Designing an antibody Fv against an integron gene cassette protein

The starting design is an antibody Fv whose heavy chain (HC) and light chain (LC) sit against helices and an adjoining loop of an integron gene cassette protein. All structures and outcomes here come from model predictions, and none from experiment.

Target: MPTIRIRMTGSREDADTLLTILHGIDGIEHVEEIDDETAYARDDSSSNELTDDNGSELFMIEVLAADRLHGDAVRAVTEVEASLLGAVVEFVDEF

Starting design: VH: QVQLVQSGAEVKKPGESVKVSCKASGYTFTSYFIHWVRQAPGQGLEWMGWIFPKNGDTQYNEKFKGRVTITADKSTSTAYMELSSLRSEDTAVYYCARLSVLKPYWGQGTTVTVSS VL: DIQMTQSPSSLSASVGDRVTITCKASQNINNLLAWYQQKPGKAPKLLISSANYLQSGVPSRFSGSGSGTDFTLTISSLQPEDFATYFCQQSVGFRVTFGQGTKVEIK

The predicted pose of the binder on its target:
């Protein structure tokens, strides 16, 4: 089962929108926002996931797709949706 | 098996409202968008809006300017589309659909006729 | 909104002809394009997803190509049962838009 790892720069609202859309894709086994120690350490804990000083925040999203075809669909949807939101996304092998 | 079963045909007068139901089965209702699409006689498909049943989020085609309301009942796995202030040009077949990237599922359609 | 412009609006062809229908998106949609066939009184039937992925049970004479903004549906050898209207649709999760349709008539 392919794992799609998405690094997104944008707003909390953009991330929530992307998460909602990803949950709606057929053939998705799991979608999860990752709160690893590095990402958490960069988010001021008092900000409660608010945007940083420049108005952007980093989000890490992990998607487990049923197969390669569904994984390719996840990548395509993520790219088009991020472009429409004005958010920047990057597919990575590891966070 | 995924199924979307819609309510029956409606005949309405201008100025009235219509509410069409769409009962979903064979999948986790809260995990997918439900779209509403209509088709006037001899015309193409026209997207009306979607709902995400998990949280109730909606988006509407601005053409309808607040005349359309889409809702979902998680307990019955049923989506609804209500169109108010009906006009004769609202005569169409109304479809609910689960429009996924890879495999869409369509309801059978509900004919709404608006005549004076 | 992403507009989908489909051409031609109609065509007539003979059994055995190669038929090509095009769809153009107003902006890059990657491969997030579907092709549908619709016969009178019926809901649309999906033929091709993700621009070129043929659905199970759809005859191999149907094929799709393209990415970005320009997409093509091809019927390699038209059959009598292919008399229908064909629509393109850009993908789920956005404001969904359809091409205006292409009516294919058999001579």
């Amino acid at each position: 089962m392919p794992t799609i790892r998405i690094r997104m720069t944008g707003s909390r609202e953009d991330a929530d929108t992307l998460l909602t859309i990803l949950h709606g894709i057929d053939g998705i086994e799991h979608v999860e926002e990752i709160d690893d120690e590095t990402a958490y350490a960069r988010d001021d804990s008092s900000s409660n996931e608010l945007t940083d000083d420049n108005g952007s925040e980093l989000f890490m999203i992990e998607v487990l797709a049923a197969d390669r075809l569904h994984g390719d669909a996840v990548r395509a949807v993520t790219e088009v949706e991020a472009s429409l939101l004005g958010a920047v996304v990057e597919f990575v092998d590891e966070f | 098996q995924v199924q979307l079963v819609q309510s029956g045909a409606e005949v309405k007068k201008p100025g009235e409202s219509v509410k069409v139901s769409c009962k979903a089965s064979g999948y986790t209702f809260t995990s997918y968008f439900i779209h509403w699409v209509r088709q006037a006689p001899g015309q193409g498909l026209e997207w009306m809006g979607w709902i995400f049943p998990k949280n109730g989020d909606t988006q509407y085609n601005e053409k309808f300017k607040g005349r359309v309301t889409i809702t979902a009942d998680k307990s019955t796995s049923t989506a609804y589309m209500e169109l108010s202030s009906l006009r004769s040009e609202d005569t169409a077949v109304y479809y609910c659909a689960r429009l996924s990237v890879l495999k869409p599922y369509w309801g059978q359609g509900t004919t709404v006729t608006v005549s004076s | 909104d992403i507009q989908m412009t489909q051409s031609p609006s109609s065509l007539s062809a003979s059994v055995g002809d190669r038929v090509t229908i095009t769809c153009k998106a107003s902006q890059n949609i990657n491969n997030l394009l579907a092709w549908y066939q619709q016969k009178p009184g019926k809901a649309p039937k999906l033929l091709i997803s993700s621009a070129n992925y043929l659905q199970s049970g759809v005859p191999s004479r149907f094929s799709g190509s393209g990415s970005g903004t320009d997409f093509t549906l091809t019927i390699s050898s038209l059959q009598p049962e292919d008399f229908a209207t064909y629509f393109c649709q850009q993908s789920v999760g956005f404001r969904v838009t359809f091409g205006q349709g292409t009516k294919v008539e058999i001579k």

Numbering runs sequentially along each chain, and residues without an HC or LC label belong to the target. HC Phe33 and HC Phe52 rest on the helical Thr20 and His23, respectively. In the loop, Asp26 meets HC Tyr32 and forms a salt bridge with HC Arg98. HC Leu102 lies against Leu69, His70 and Ala73. LC Tyr53 touches Leu69, LC Leu32 covers Ala76, Val77 and Val80, and LC Ile2 reaches Leu84. LC Asn30 contacts Ala76 and hydrogen-bonds to Glu79.

Each step starts from the best design so far and is compared with it.

1. Q: What does HC L102F, in CDR-H3, do?

A: The design is predicted to bind more tightly, and the replacement is kept. Phenylalanine meets Leu69, His70 and Ala73 just as leucine does, while HC Tyr32 loses its packing against Asp26. The broader, flat ring probably covers this largely nonpolar patch more fully.

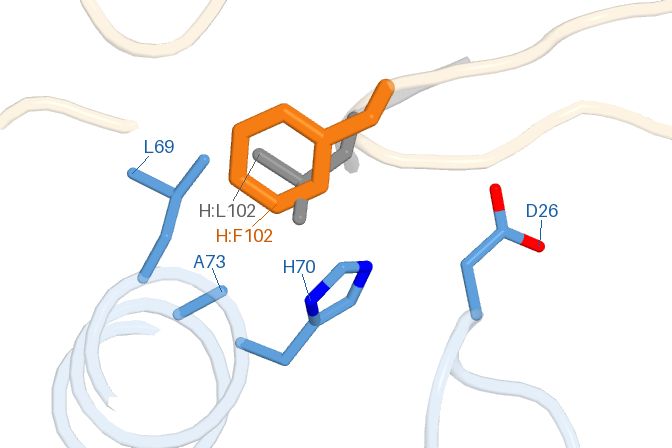
HC L102F beside Asp26, Leu69, His70 and Ala73, with the old side chain in gray, the new one in orange and target residues in blue. Only one of the repeated predictions is pictured each time, with dashes for its possible hydrogen bonds; the discussion ignores those that don't recur across predictions.

2. Q: How does LC I29L, in CDR-L1, fare?

A: It is predicted to be neutral and is not carried forward. Either side chain only grazes Val80, so exchanging these isomers plausibly matters little. The HC Phe102 backbone gains a hydrogen bond to Asp26, while packing is lost between LC Asn30 and Ala76 and between LC Phe94 and Glu81.

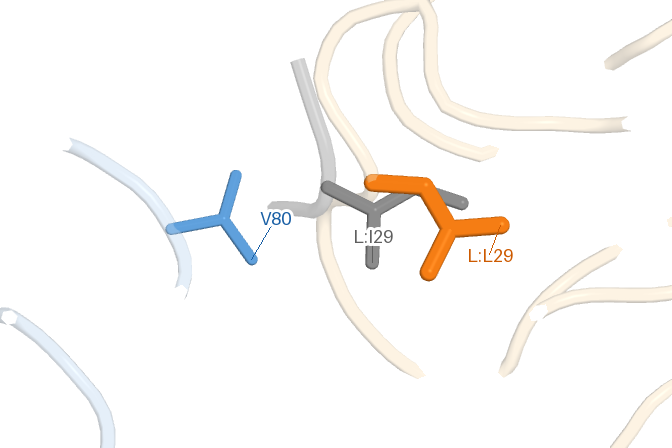
LC I29L, shown with the target's Val80.

3. Q: What happens with HC Y32N, HC K103I and LC S91N together?

A: Predicted binding is stronger, and all three stay. HC position 32, in CDR-H1, shifts from brushing Gly24 and Asp26 to brushing His23 and Gly24. LC position 91 has no lasting target contact either way. HC position 103 keeps its backbone hydrogen bond to Asp26, and the backbones of HC Val101 and HC Phe102 now join in. Backbone NH groups are good partners for a carboxylate, so a better seated CDR-H3 may explain the gain, though no single replacement can be credited.

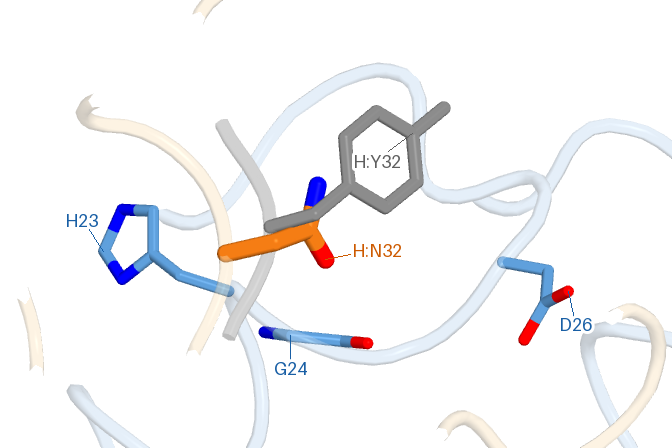
HC Y32N near the target's His23, Gly24 and Asp26.

4. Q: What comes of combining HC F33V, LC L32M and LC Y53R?

A: Computed binding goes down sharply, and the set is dropped. The model cannot place this variant with confidence, so its contacts are unknown. Beforehand, HC Phe33 rests on Thr20, LC Leu32 on Ala76, Val77 and Val80, and LC Tyr53 on Leu69. A smaller side chain, a more flexible one and a charged one could each disturb that packing, but their effects cannot be separated.

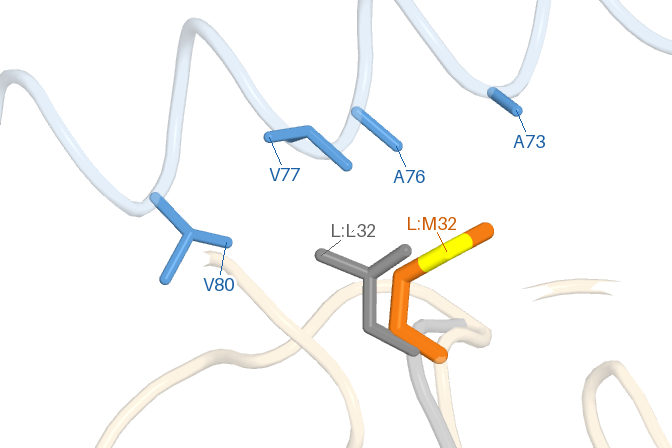
LC L32M with the target's Ala73, Ala76, Val77 and Val80.

5. Q: What is the effect of HC F102W?

A: It is predicted to be highly deleterious, so phenylalanine stays. Tryptophan still reaches Leu69, His70 and Ala73, but no longer packs against Asp26. The backbone hydrogen bonds from HC residues 101 to 103 to Asp26 all disappear, although HC Arg98 makes a salt bridge to it. The larger ring probably pushes CDR-H3 out of position.

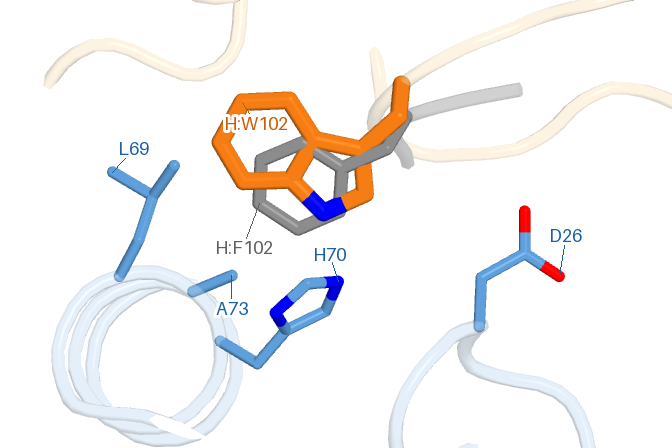
HC F102W among the target's Asp26, Leu69, His70 and Ala73.

6. Q: How does the design respond to HC N32H, HC F102R and LC N31T?

A: It is predicted to bind far more weakly, and none of these is kept. No reliable pose emerges. HC Asn32 only skims His23 and Gly24, and LC Asn31 only skims Ala76, whereas HC Phe102 is deeply involved in the interface. That makes arginine the likeliest cause, although this step does not isolate it.

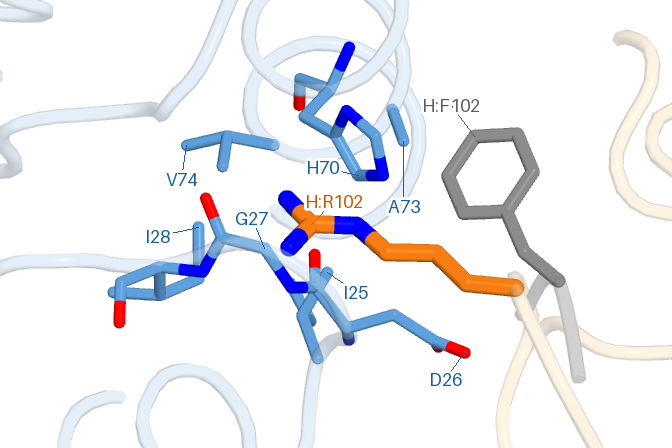
HC F102R, overlaid on the earlier design's pose, with Ile25, Asp26, Gly27, Ile28, His70, Ala73 and Val74.

7. Q: What about HC F102N?

A: Predicted binding is much weaker, and the replacement is discarded. The modelled pose is too uncertain to give contacts. Asparagine is small and polar, so it presumably cannot cover Leu69, His70 and Ala73 as the ring does.

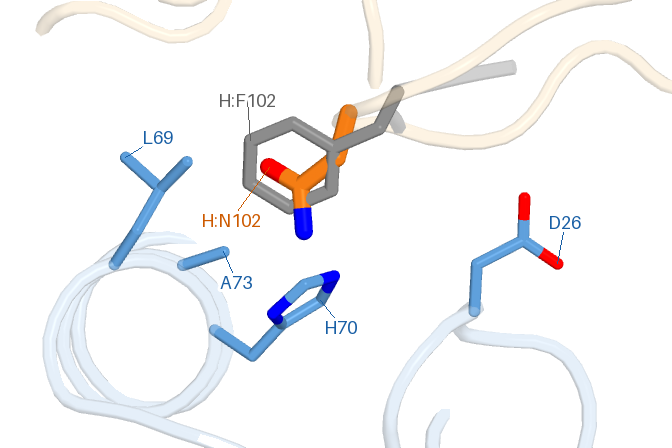
HC F102N alongside the target's Asp26, Leu69, His70 and Ala73.

8. Q: What does HC F52M, in CDR-H2, bring?

A: It is predicted to be tolerated, with no clear gain, so phenylalanine remains. The ring, which by now rests on Thr20, gives way to a methionine that only lightly touches Thr20 and Gly24. HC Phe33 picks up contact with Ile21, which may compensate.

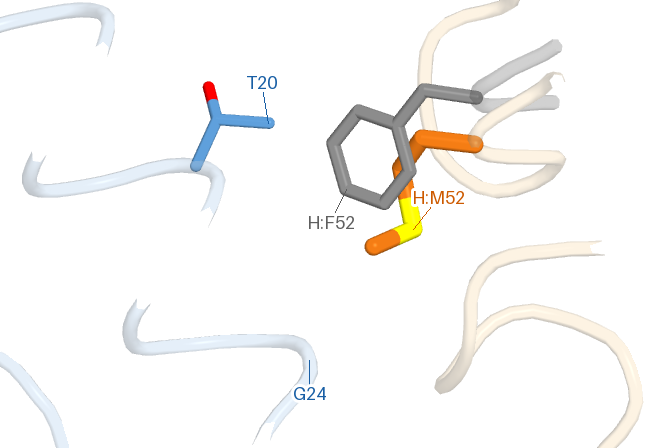
HC F52M next to the target's Thr20 and Gly24.

9. Q: How do LC F94L and LC V96F, both in CDR-L3, perform?

A: Computed binding goes up, and both are carried forward. LC Phe94 lies on Thr17 and Ile21, whereas leucine lies on Thr20 and Ile21. LC position 96 makes no persistent target contact before or after. Glu81 gains packing from LC Val92 and a hydrogen bond from the LC Gly93 backbone, and HC Phe33 now meets His23. LC Ile2 leaves Leu84, and LC Asn30 loses its bond to Glu79. The loop seems to settle into a better fit, but either replacement could be responsible.

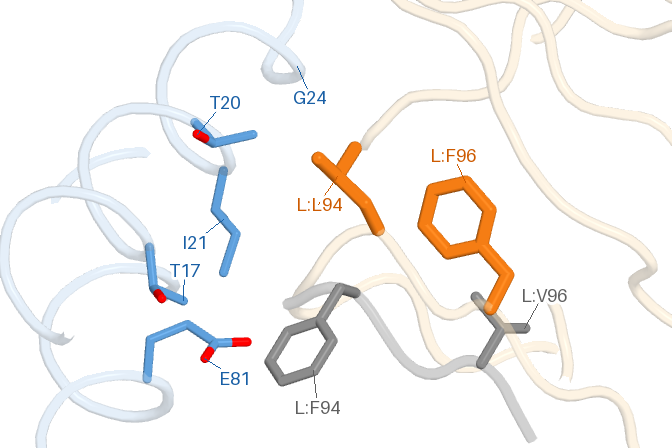
LC F94L and LC V96F with the target's Thr17, Thr20, Ile21, Gly24 and Glu81.

10. Q: What does HC F102R do on its own?

A: It is predicted to be severely damaging and is not adopted. As in step 6, there is no trustworthy pose, and here arginine alone is enough. Although the acidic Asp26 is nearby, a long, charged side chain appears to be a poor substitute for a ring against Leu69, His70 and Ala73.

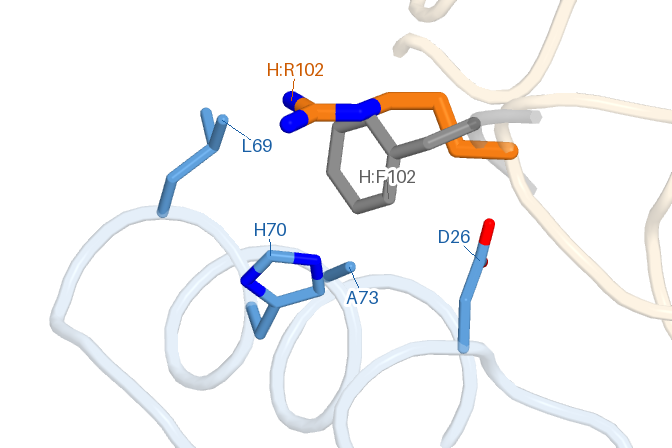
HC F102R, superimposed on the earlier design's pose, with Asp26, Leu69, His70 and Ala73.

11. Q: What follows from HC P104D, in CDR-H3?

A: The replacement is predicted to be beneficial and is retained. Neither proline nor aspartate holds a contact with the target, so the effect looks indirect. HC Ser100 gains hydrogen bonds to the backbones of Gly24 and Asp26, while HC Ile103 trades its backbone bond to Asp26 for packing against it. Removing proline's rigid ring may let CDR-H3 adjust to the target loop.

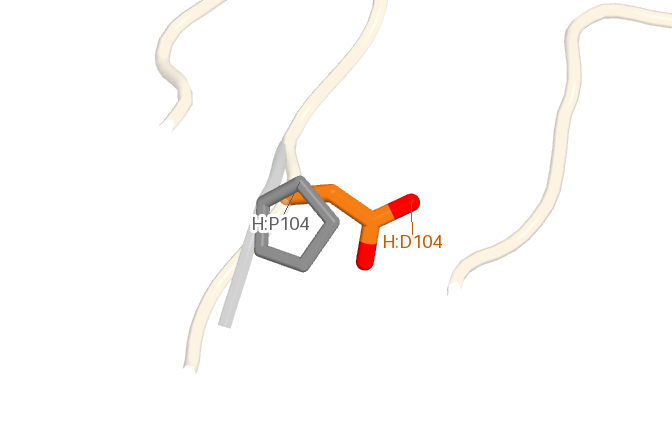
HC P104D, with no target residue close enough to be drawn.

12. Q: What is the result of LC Y53M with LC G93L?

A: This pair is predicted to bind much more weakly and is set aside. Methionine keeps tyrosine's contact with Leu69. Glycine only brushes Ile21 and Glu81, whereas leucine presses against Glu81 and Leu85 and makes a backbone hydrogen bond to Glu81. Meanwhile, HC Ser100 stops packing against Asp26, and LC Asn30 against Ala76. These contacts do not readily explain so large a drop.

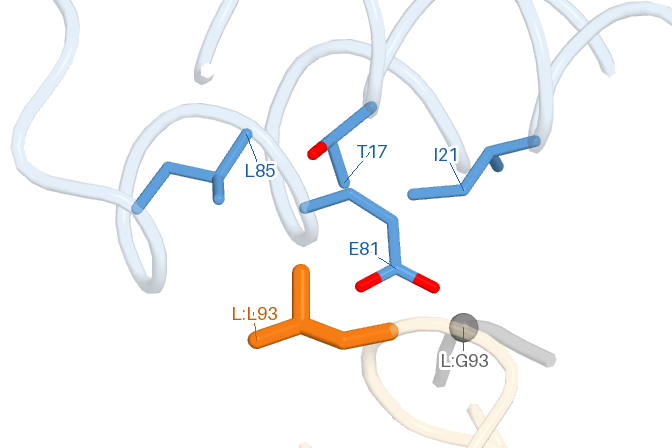
LC G93L, with the old binder overlaid on the new pose, near Thr17, Ile21, Glu81 and Leu85.

13. Q: How do LC I29Y, LC N30M and LC V92R work out?

A: Computed binding goes down steeply, and all three are dropped. The model finds no convincing placement. Beforehand, LC Ile29 grazes Val80, LC Asn30 rests on Ala76 and LC Val92 rests on Val80. Every new side chain is larger, so crowding against the helix is plausible, as is a poor match between arginine and the nonpolar Val80.

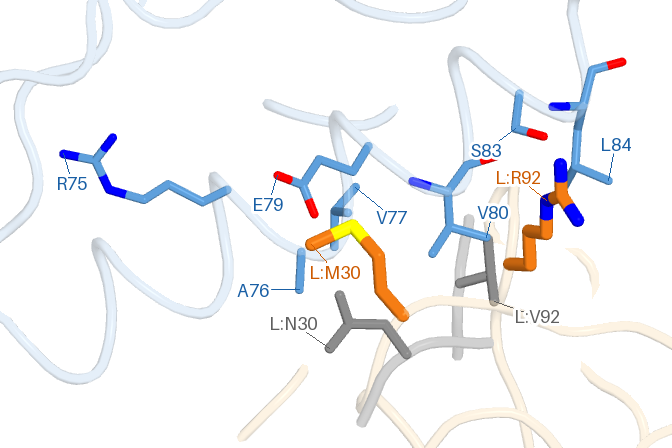
LC V92R and LC N30M, overlaid on the earlier design's pose, with Arg75, Ala76, Val77, Glu79, Val80, Ser83 and Leu84.

14. Q: What does LC L94R change?

A: Predicted binding is weaker, so leucine stays. Arginine keeps Ile21 but exchanges Thr20 for Thr17, and HC Trp50 also loses Thr20. LC Asn30 moves from Ala76 to Val80, HC Phe52 meets His23 and LC Val92 reaches Leu84. Phenylalanine and leucine both appear in improving designs here, suggesting that the surface around Ile21 prefers a nonpolar partner.

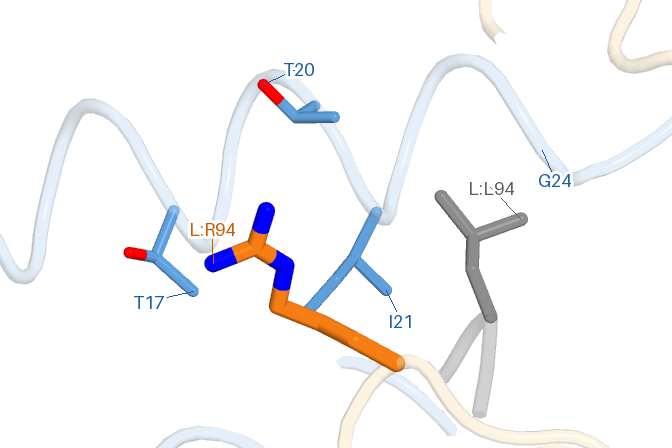
LC L94R beside the target's Thr17, Thr20, Ile21 and Gly24.

15. Q: What do HC I103F and LC N30Y do together?

A: They are predicted to be strongly deleterious and are not kept. Phenylalanine contacts Asp26 as isoleucine does, tyrosine extends from Ala76 to Glu79 and Val80, and LC Ile2 regains Leu84. However, HC Ser100 loses hydrogen bonds to Asp26 and the Gly24 backbone, and HC Phe33 leaves His23. The added bulk may shift the binder away from the target loop, though neither replacement is tested alone.

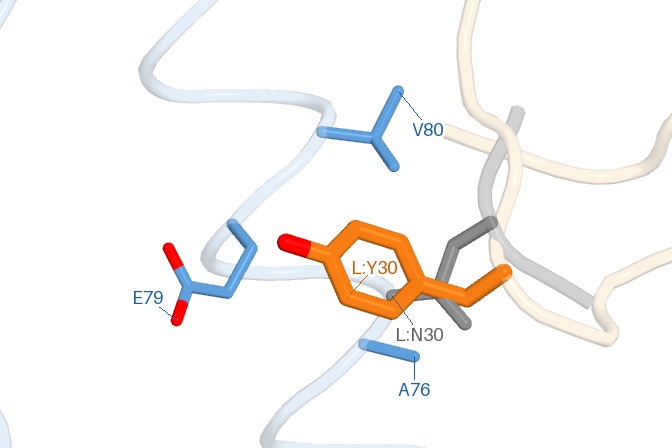
LC N30Y with the target's Ala76, Glu79 and Val80.

The best design overall comes from step 11. It carries HC Y32N, L102F, K103I and P104D, with LC S91N, F94L and V96F. It is predicted to bind far more tightly than the starting design, and its interface is modelled with confidence.

Final design: VH: QVQLVQSGAEVKKPGESVKVSCKASGYTFTSNFIHWVRQAPGQGLEWMGWIFPKNGDTQYNEKFKGRVTITADKSTSTAYMELSSLRSEDTAVYYCARLSVFIDYWGQGTTVTVSS VL: DIQMTQSPSSLSASVGDRVTITCKASQNINNLLAWYQQKPGKAPKLLISSANYLQSGVPSRFSGSGSGTDFTLTISSLQPEDFATYFCQQNVGLRFTFGQGTKVEIK

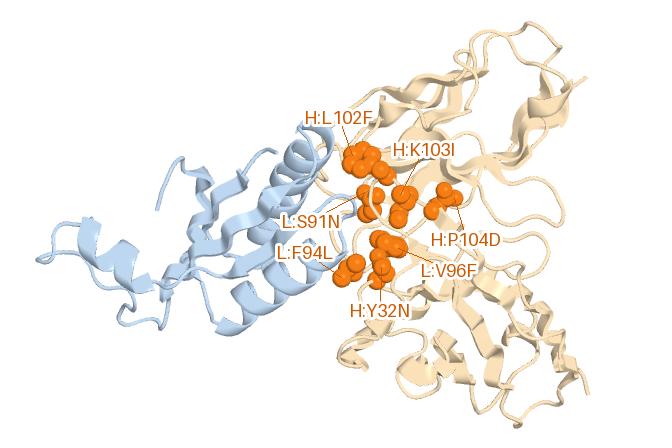
The whole final complex, with the target in pale blue, the binder in pale orange and side chains that differ from the start as orange spheres.

For this target, the predictions favor phenylalanine at HC position 102, against Leu69, His70 and Ala73. Leucine does less well, and tryptophan, asparagine and arginine do far worse. They also favor a CDR-H3 that hydrogen-bonds to the target loop, through HC Ser100 to Gly24 and Asp26 and through the HC Val101 and HC Phe102 backbones to Asp26. Aspartate is preferred to proline at HC position 104.

Mostly nonpolar side chains cover the helices. HC Phe33, HC Trp50 and LC Leu94 gather around Thr20, LC Tyr53 lies on Leu69, and LC Leu32 and LC Val92 meet Val80, although most of these are not tested individually. The predictions argue against arginine at LC position 94 and, less certainly because the replacements come in groups, against extra bulk at LC positions 30, 92 and 93 or HC position 103. New contacts on the helices appear to be a poor trade when they loosen the hold on Asp26.